The starting design was a 64-residue minibinder directed at an HhH-GPD domain-containing protein from Emiliania huxleyi. All structures and binding effects here were computed, and none was measured.

Target sequence: PKQEEGGCGSRHLVLDALVGTILSQNTTDVQSHRSFAALKQAFPTWEMVRTSPPAAIEAVIKSCGLAETKTARVQAILQLLHDERGECSLEHLREASDEAVKRVLGSYKGVGAKTISCVLMFCLKRFDFPVDTHVWKIALALNWVPKAATRDQTYEHLNAKVPDEIKYALHVLLVKHGK

Starting design: QPPKLTIEEAKAMIEEAIRTGNLDMYLEGEAQLYLHEPDRQRESFYEVAKFLKQQADIKEAANQ

Predicted structure:
Amino acid sequence: PKQEEGGCGSRHLVLDALVGTILSQNTTDVQSHRSFAALKQAFPTWEMVRTSPPAAIEAVIKSCGLAETKTARVQAILQLLHDERGECSLEHLREASDEAVKRVLGSYKGVGAKTISCVLMFCLKRFDFPVDTHVWKIALALNWVPKAATRDQTYEHLNAKVPDEIKYALHVLLVKHGK
Amino acid sequence: QPPKLTIEEAKAMIEEAIRTGNLDMYLEGEAQLYLHEPDRQRESFYEVAKFLKQQADIKEAANQ
């Protein structure tokens, strides 16, 4: 089996997927999976993570790098959820529109388009088409976008125009082949 | 800008690129075909995916 179960797509809870994706930033899949597993083992509930001293969280996720920054981001999200909804959960996003999901997740500091796209595609099974440098250069070469198009403009265009049924497969193939 | 190849020449370039696994040639052929048929962007997404999948399958089979 592929590593889909170890990333945001293998998590049953939306909050698990979001945190797992945050931990995966600037590190390897192996290191992020280890850090997430260690986090869940040491702190079985998100409420425990919210209320624990930052240093305790940082120590547990050290192997994924940027532990202080990642801890601060995670705990801030958990505190906002606690303050706004009375519980550390994002399960209500499963019924929300793609635009509502983007607005909620995008409001969290340190959560950008790449993280949001991962949660949408792999956890919520909503079709998105992320555009990195390799995808952008191929799109320019194929005239899929005008020569002046930026990476962000290319994302907006391709996300609108690539058929949902092939978004995941085409993205994976473009990234893999660009190696 | 005007196409440098006819539709038939672009298709022949694409066929050769598929046969040889030449990504740069494939991208050029598809880009030329697009200049003749600018409404084919949706088809281009499918054709590029098909090409890349075929090349990945050939590479996996060769590594058996």

The binder rested on the target through its second and third helices. On helix 2, Leu23 lay against target His177, Leu27 and Ala31 against Leu142, and Tyr34 against Asn143. On helix 3, Phe45 sat among target Trp144, Leu158, Lys161, Val162, Pro163 and Leu170. Nearby, binder Gln41, Ser44 and Tyr46 made hydrogen bonds, while Val48 and Leu52 added nonpolar contacts. Throughout, residues numbered above 100 belong to the target.

## Trial 1

L27F + L52V was predicted to impair binding severely. Binder Leu27 had touched target Leu142, and Leu52 had covered Leu173 and Leu174, but the variant could not be placed reliably. Phenylalanine may have crowded the first site, or valine fallen short at the second.

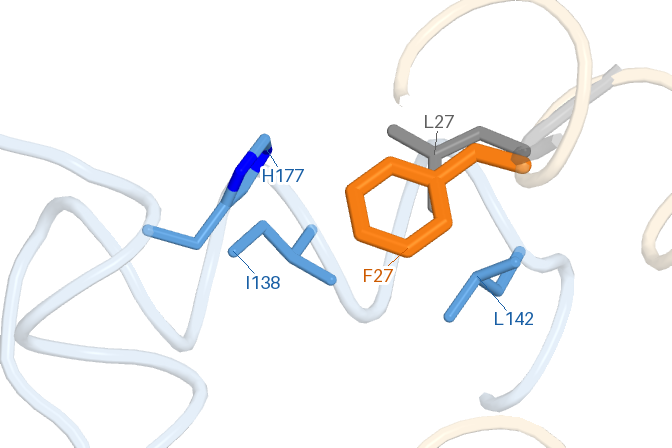
L27F near target Ile138, Leu142 and His177, with the old side chain gray, the new one orange and target residues blue. Throughout, dashed lines are the polar contacts of just the one model drawn; the text follows the consensus of the predictions, so the two can differ.

## Trial 2

Against the starting design, Q41D + F45L was predicted to give a far poorer binder. Gln41 had hydrogen-bonded to target His157 and the Trp144 backbone, and Phe45 had filled a largely hydrophobic pocket. No dependable binding mode emerged, perhaps because both new side chains had less reach.

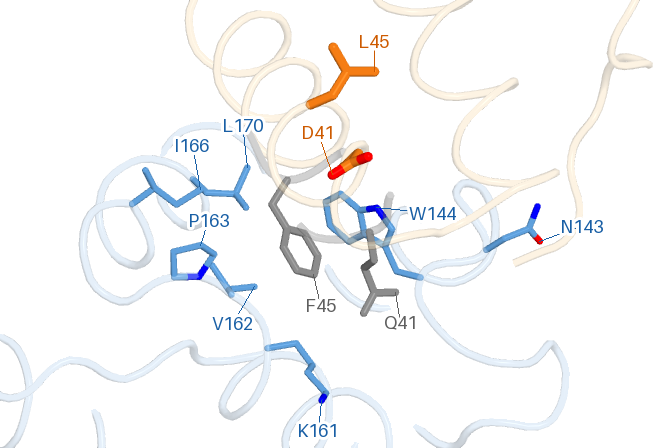
Q41D + F45L overlaid on the earlier pose, near target Trp144, Lys161, Pro163 and Leu170.

## Trial 3

For predicted binding, L35P + F45A was very harmful. Leu35 had only grazed target Asn143, but proline could distort helix 2, and alanine would leave the Phe45 pocket mostly empty. Either might explain why the model found no convincing complex.

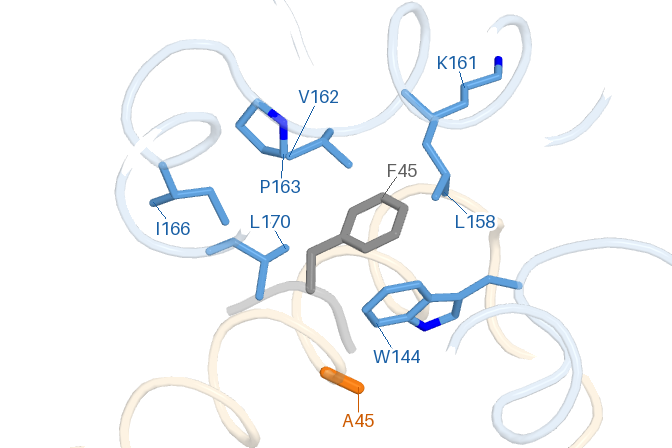
F45A overlaid on the earlier pose, among target Trp144, Leu158, Val162 and Leu170.

## Trial 4

With E30M + S44H, the modelled complex strengthened, and this became the best design so far. Met30, like the glutamate before it, just brushed target Leu142. His44 gave up serine's hydrogen bond to Trp144 and kept only a faint contact, while binder Leu35 settled against Asn143. Removing a charge beside a hydrophobic residue may have helped, but the contacts did not clearly explain the gain.

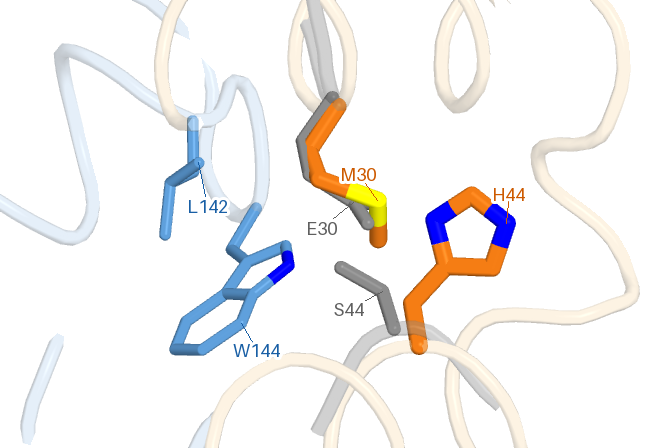
E30M + S44H beside target Leu142 and Trp144.

## Trial 5

F45G + Y46N was expected to weaken binding greatly, and left the binder's position uncertain. Glycine removed the pocket-filling side chain and tends to destabilize helices. Asparagine was presumably too short to stand in for Tyr46, which had lain along target Pro163, Glu165 and Ile166 and hydrogen-bonded to Glu165.

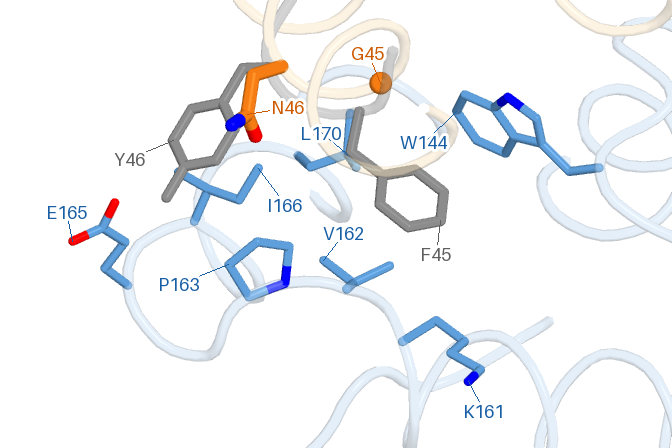
F45G + Y46N overlaid on the earlier pose, near target Trp144, Pro163, Glu165 and Ile166.

## Trial 6

Compared with the best design so far, Y46W + L52W was predicted to bind far less well. No trustworthy pose was obtained. Tryptophan lacked the hydroxyl that Tyr46 could offer target Glu165, and may have fitted poorly where Leu52 had met Leu173 and Leu174.

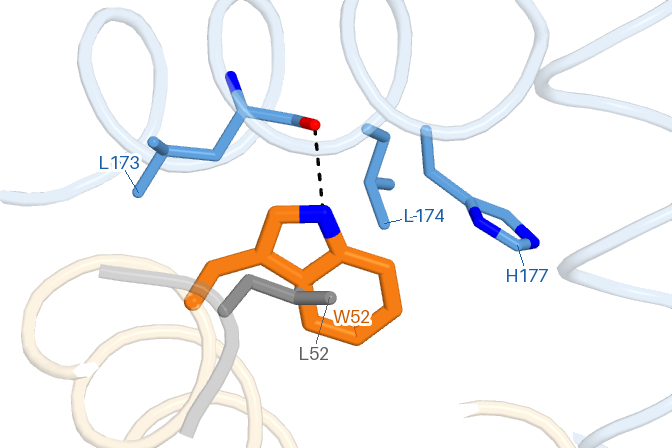
L52W near target Leu173, Leu174 and His177.

## Trial 7

For computed binding, V48M + L52M was strongly detrimental. Met52 retained target Leu173 and Leu174, but Met48 kept only Trp144, where valine had also touched Leu142. Binder Ala31 lost a backbone hydrogen bond to Asn143, and Phe45 lost contact with Leu158. The longer, flexible side chains may have shifted both helices.

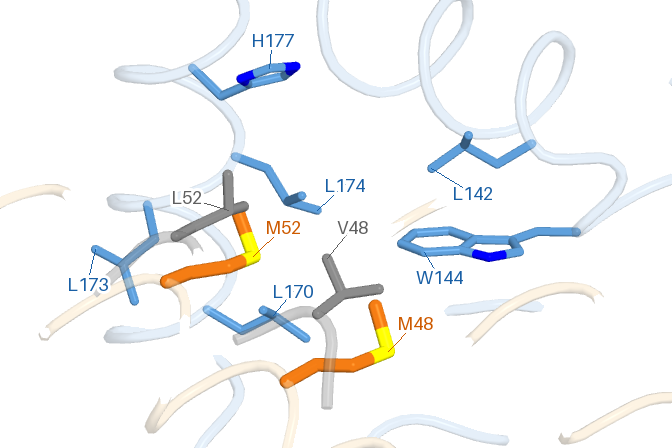
V48M + L52M near target Leu142, Trp144, Leu173 and Leu174.

## Trial 8

Owing to R42Y + V48F, the predicted complex weakened sharply. Tyr42 kept arginine's contact with target Pro163 and added a hydrogen bond to Glu165. Phe48 reached Ile138 and Leu174 as well as Leu142 and Trp144, and binder Lys53 and Ala56 gained contacts. However, Gln41 lost both hydrogen bonds and Phe45 left Leu170, suggesting that the added bulk had tilted helix 3 at a cost the new contacts could not repay.

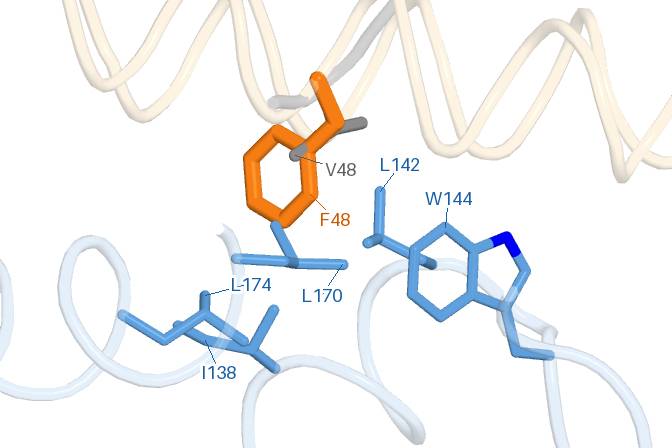
V48F among target Ile138, Leu142, Trp144, Leu170 and Leu174.

## Trial 9

Q1L + L23V was predicted to improve binding, and both replacements were carried forward. At the binder's N-terminus, Leu1 lay against target Lys147, which glutamine had hardly reached. Val23 kept leucine's contact with His177, although Leu52 lost Leu174. Leu1 may have gained from the hydrocarbon stretch of the lysine side chain, but its contribution was not isolated.

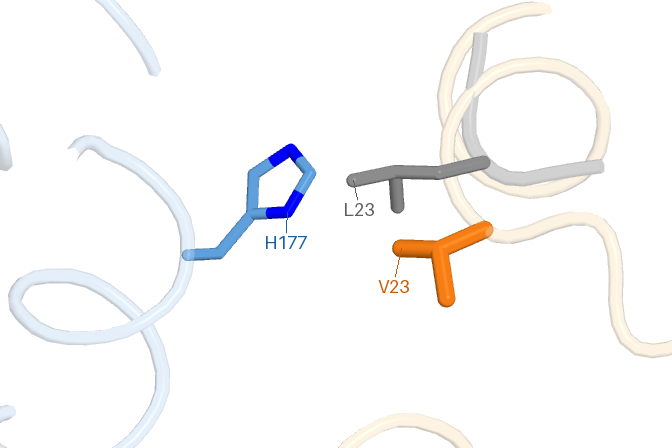
L23V beside target His177.

## Trial 10

N22D + Y34S was predicted to make a better binder, and became the best design so far. Loop position 22 made no lasting target contact before or after. On helix 2, Ser34 kept tyrosine's contact with target Asn143 and added a hydrogen bond to the Leu142 backbone. A small hydroxyl-bearing side chain plausibly suited this exposed backbone, though Asp22 could also have helped indirectly.

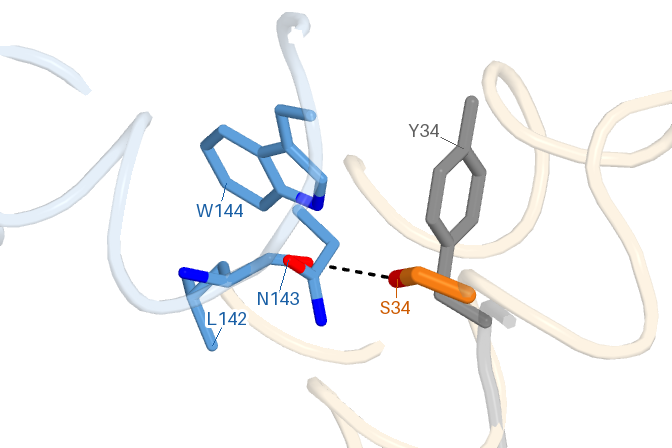
Y34S beside target Leu142, Asn143 and Trp144.

## Trial 11

For modelled binding, S34P + V48Q was very damaging, and no reliable complex formed. Proline could not donate serine's hydrogen bond to the target Leu142 backbone and might have bent helix 2. Glutamine brought a longer, polar side chain to where Val48 had rested on Trp144.

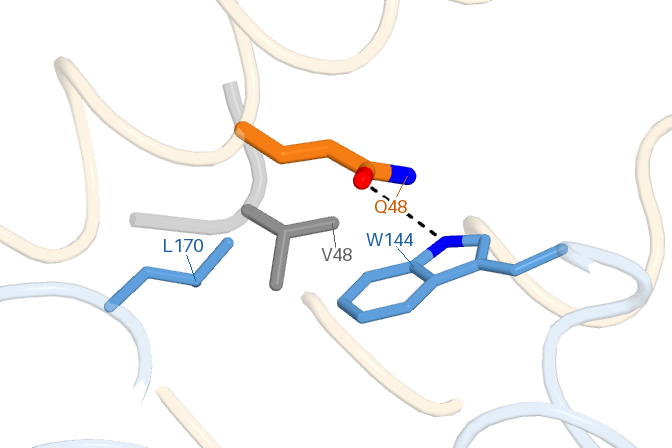
V48Q near target Trp144 and Leu170.

## Trial 12

With Q41E + V48M, the computed complex became much weaker, and its arrangement was unresolved. Glutamate matched Gln41 in shape but lacked the amide NH that could donate to the target Trp144 backbone. Methionine again lengthened the side chain facing the Trp144 ring, so either replacement could have been responsible.

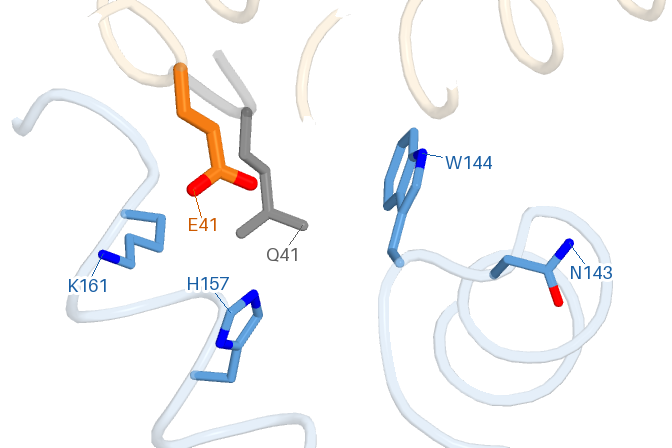
Q41E near target Asn143, Trp144, His157 and Lys161.

## Trial 13

D24Y + V48M was predicted to reduce binding greatly, and yielded no credible pose. Asp24, on helix 2, had scarcely met target His177, whereas Val48 had sat against Trp144. Met48 had now fared badly with three different partners, which cast suspicion on it without clearing Tyr24.

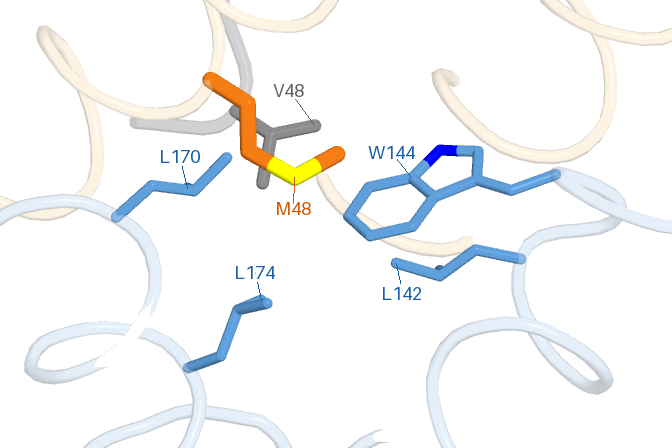
V48M near target Leu142, Trp144, Leu170 and Leu174.

## Trial 14

Against the best design so far, Q41P + F45W was predicted to leave a much poorer binder. Pro41 lost both of glutamine's hydrogen bonds. Trp45 kept most of phenylalanine's neighbors but missed target Leu170, while binder Val48 left Trp144 and Ala49 left Leu170. New salt bridges, Asp39 to Lys161 and Arg42 to Glu165, and a hydrogen bond from His44 to Trp144 evidently did not compensate. Helix 3 may have been seated less snugly.

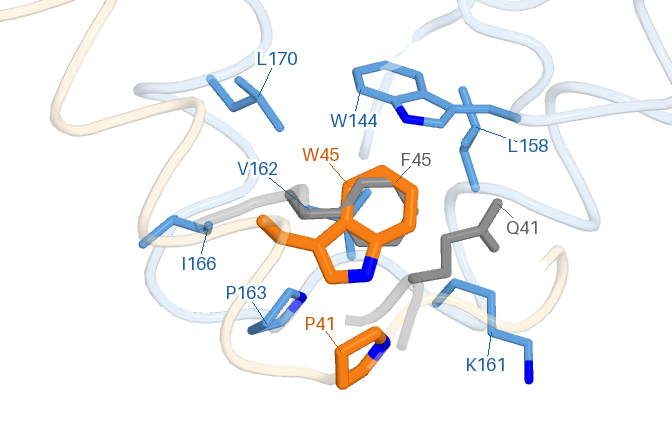
Q41P + F45W near target Trp144, Lys161, Pro163 and Leu170.

## Trial 15

For predicted binding, L35H + Y46W was highly unfavorable. His35 kept leucine's contact with target Asn143 and added a hydrogen bond, but binder Ser34 stopped packing there. Trp46 still touched Glu165 and Ile166, yet lost Pro163 and the hydrogen bond to Glu165. Tyrosine's ring and hydroxyl seemed better matched to this loop.

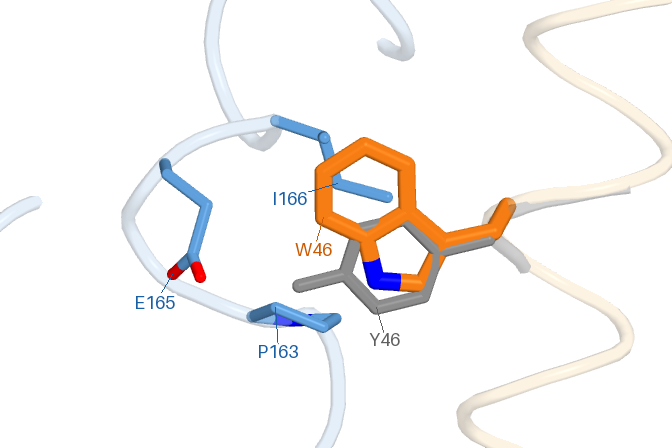
Y46W beside target Pro163, Glu165 and Ile166.

## Trial 16

Owing to V23Q + S34L, the modelled complex weakened, though less drastically than in the preceding trial. Gln23 hydrogen-bonded to target His177, which valine by then only skimmed. Leu34 touched Asn143 and Trp144 but gave up serine's hydrogen bond to the Leu142 backbone. Binder Gln41 and Lys53 gained packing, while Tyr46 lost some against Glu165. The lost backbone bond may have outweighed the additions.

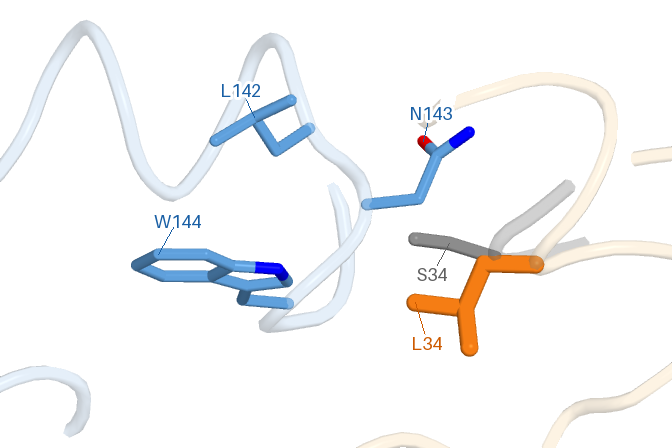
S34L beside target Leu142, Asn143 and Trp144.

## Trial 17

A31F + F45V was expected to impair binding heavily, and the binder found no well-defined position. Ala31 had sat close enough to target Leu142 for its backbone to hydrogen-bond to Asn143, so a ring there might have pushed helix 2 away. Valine would have filled little of the Phe45 pocket.

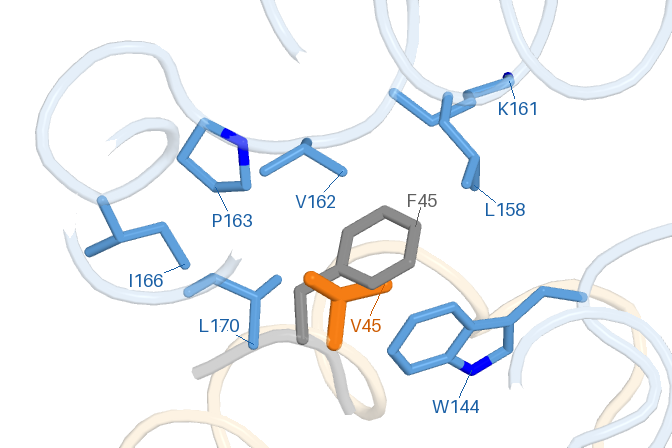
F45V among target Trp144, Leu158, Val162 and Leu170.

## The resulting design

The best design overall came from trial 10 and carried Q1L + N22D + L23V + E30M + Y34S + S44H. It was predicted to bind far better than the starting design, with a confidently modelled interface.

Final sequence: LPPKLTIEEAKAMIEEAIRTGDVDMYLEGMAQLSLHEPDRQREHFYEVAKFLKQQADIKEAANQ

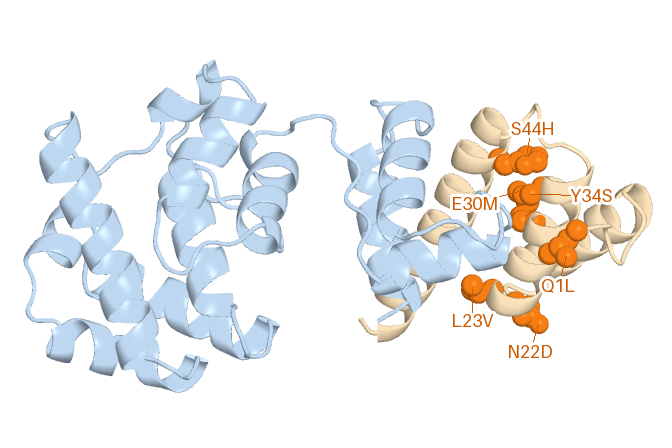
The final complex, with the target pale blue, the binder pale orange and side chains differing from the start as orange spheres.

Because replacements came in pairs, the preferences at individual positions remained inferences. On helix 3, the predictions favored Phe45 in the pocket lined by target Trp144, Leu158, Val162 and Leu170. Flanking it, they favored the Gln41 amide for His157 and the Trp144 backbone, and the Tyr46 ring and hydroxyl for Pro163, Glu165 and Ile166. Compact Val48 suited Trp144, and Leu52 suited Leu173.

On helix 2, they favored nonpolar Leu27 and Leu35 against target Leu142 and Asn143, a small Ala31 allowing close approach, and Ser34 bonding to the Leu142 backbone. They disfavored variants that resized Phe45, lengthened Val48, replaced Gln41, Tyr46 or Leu52, or put proline into the contacting helices. The gains kept that helix 3 core intact and changed its surroundings, whereas extra contacts that came at the expense of the hydrogen bonds at positions 34, 41 or 46 accompanied weaker predicted binding.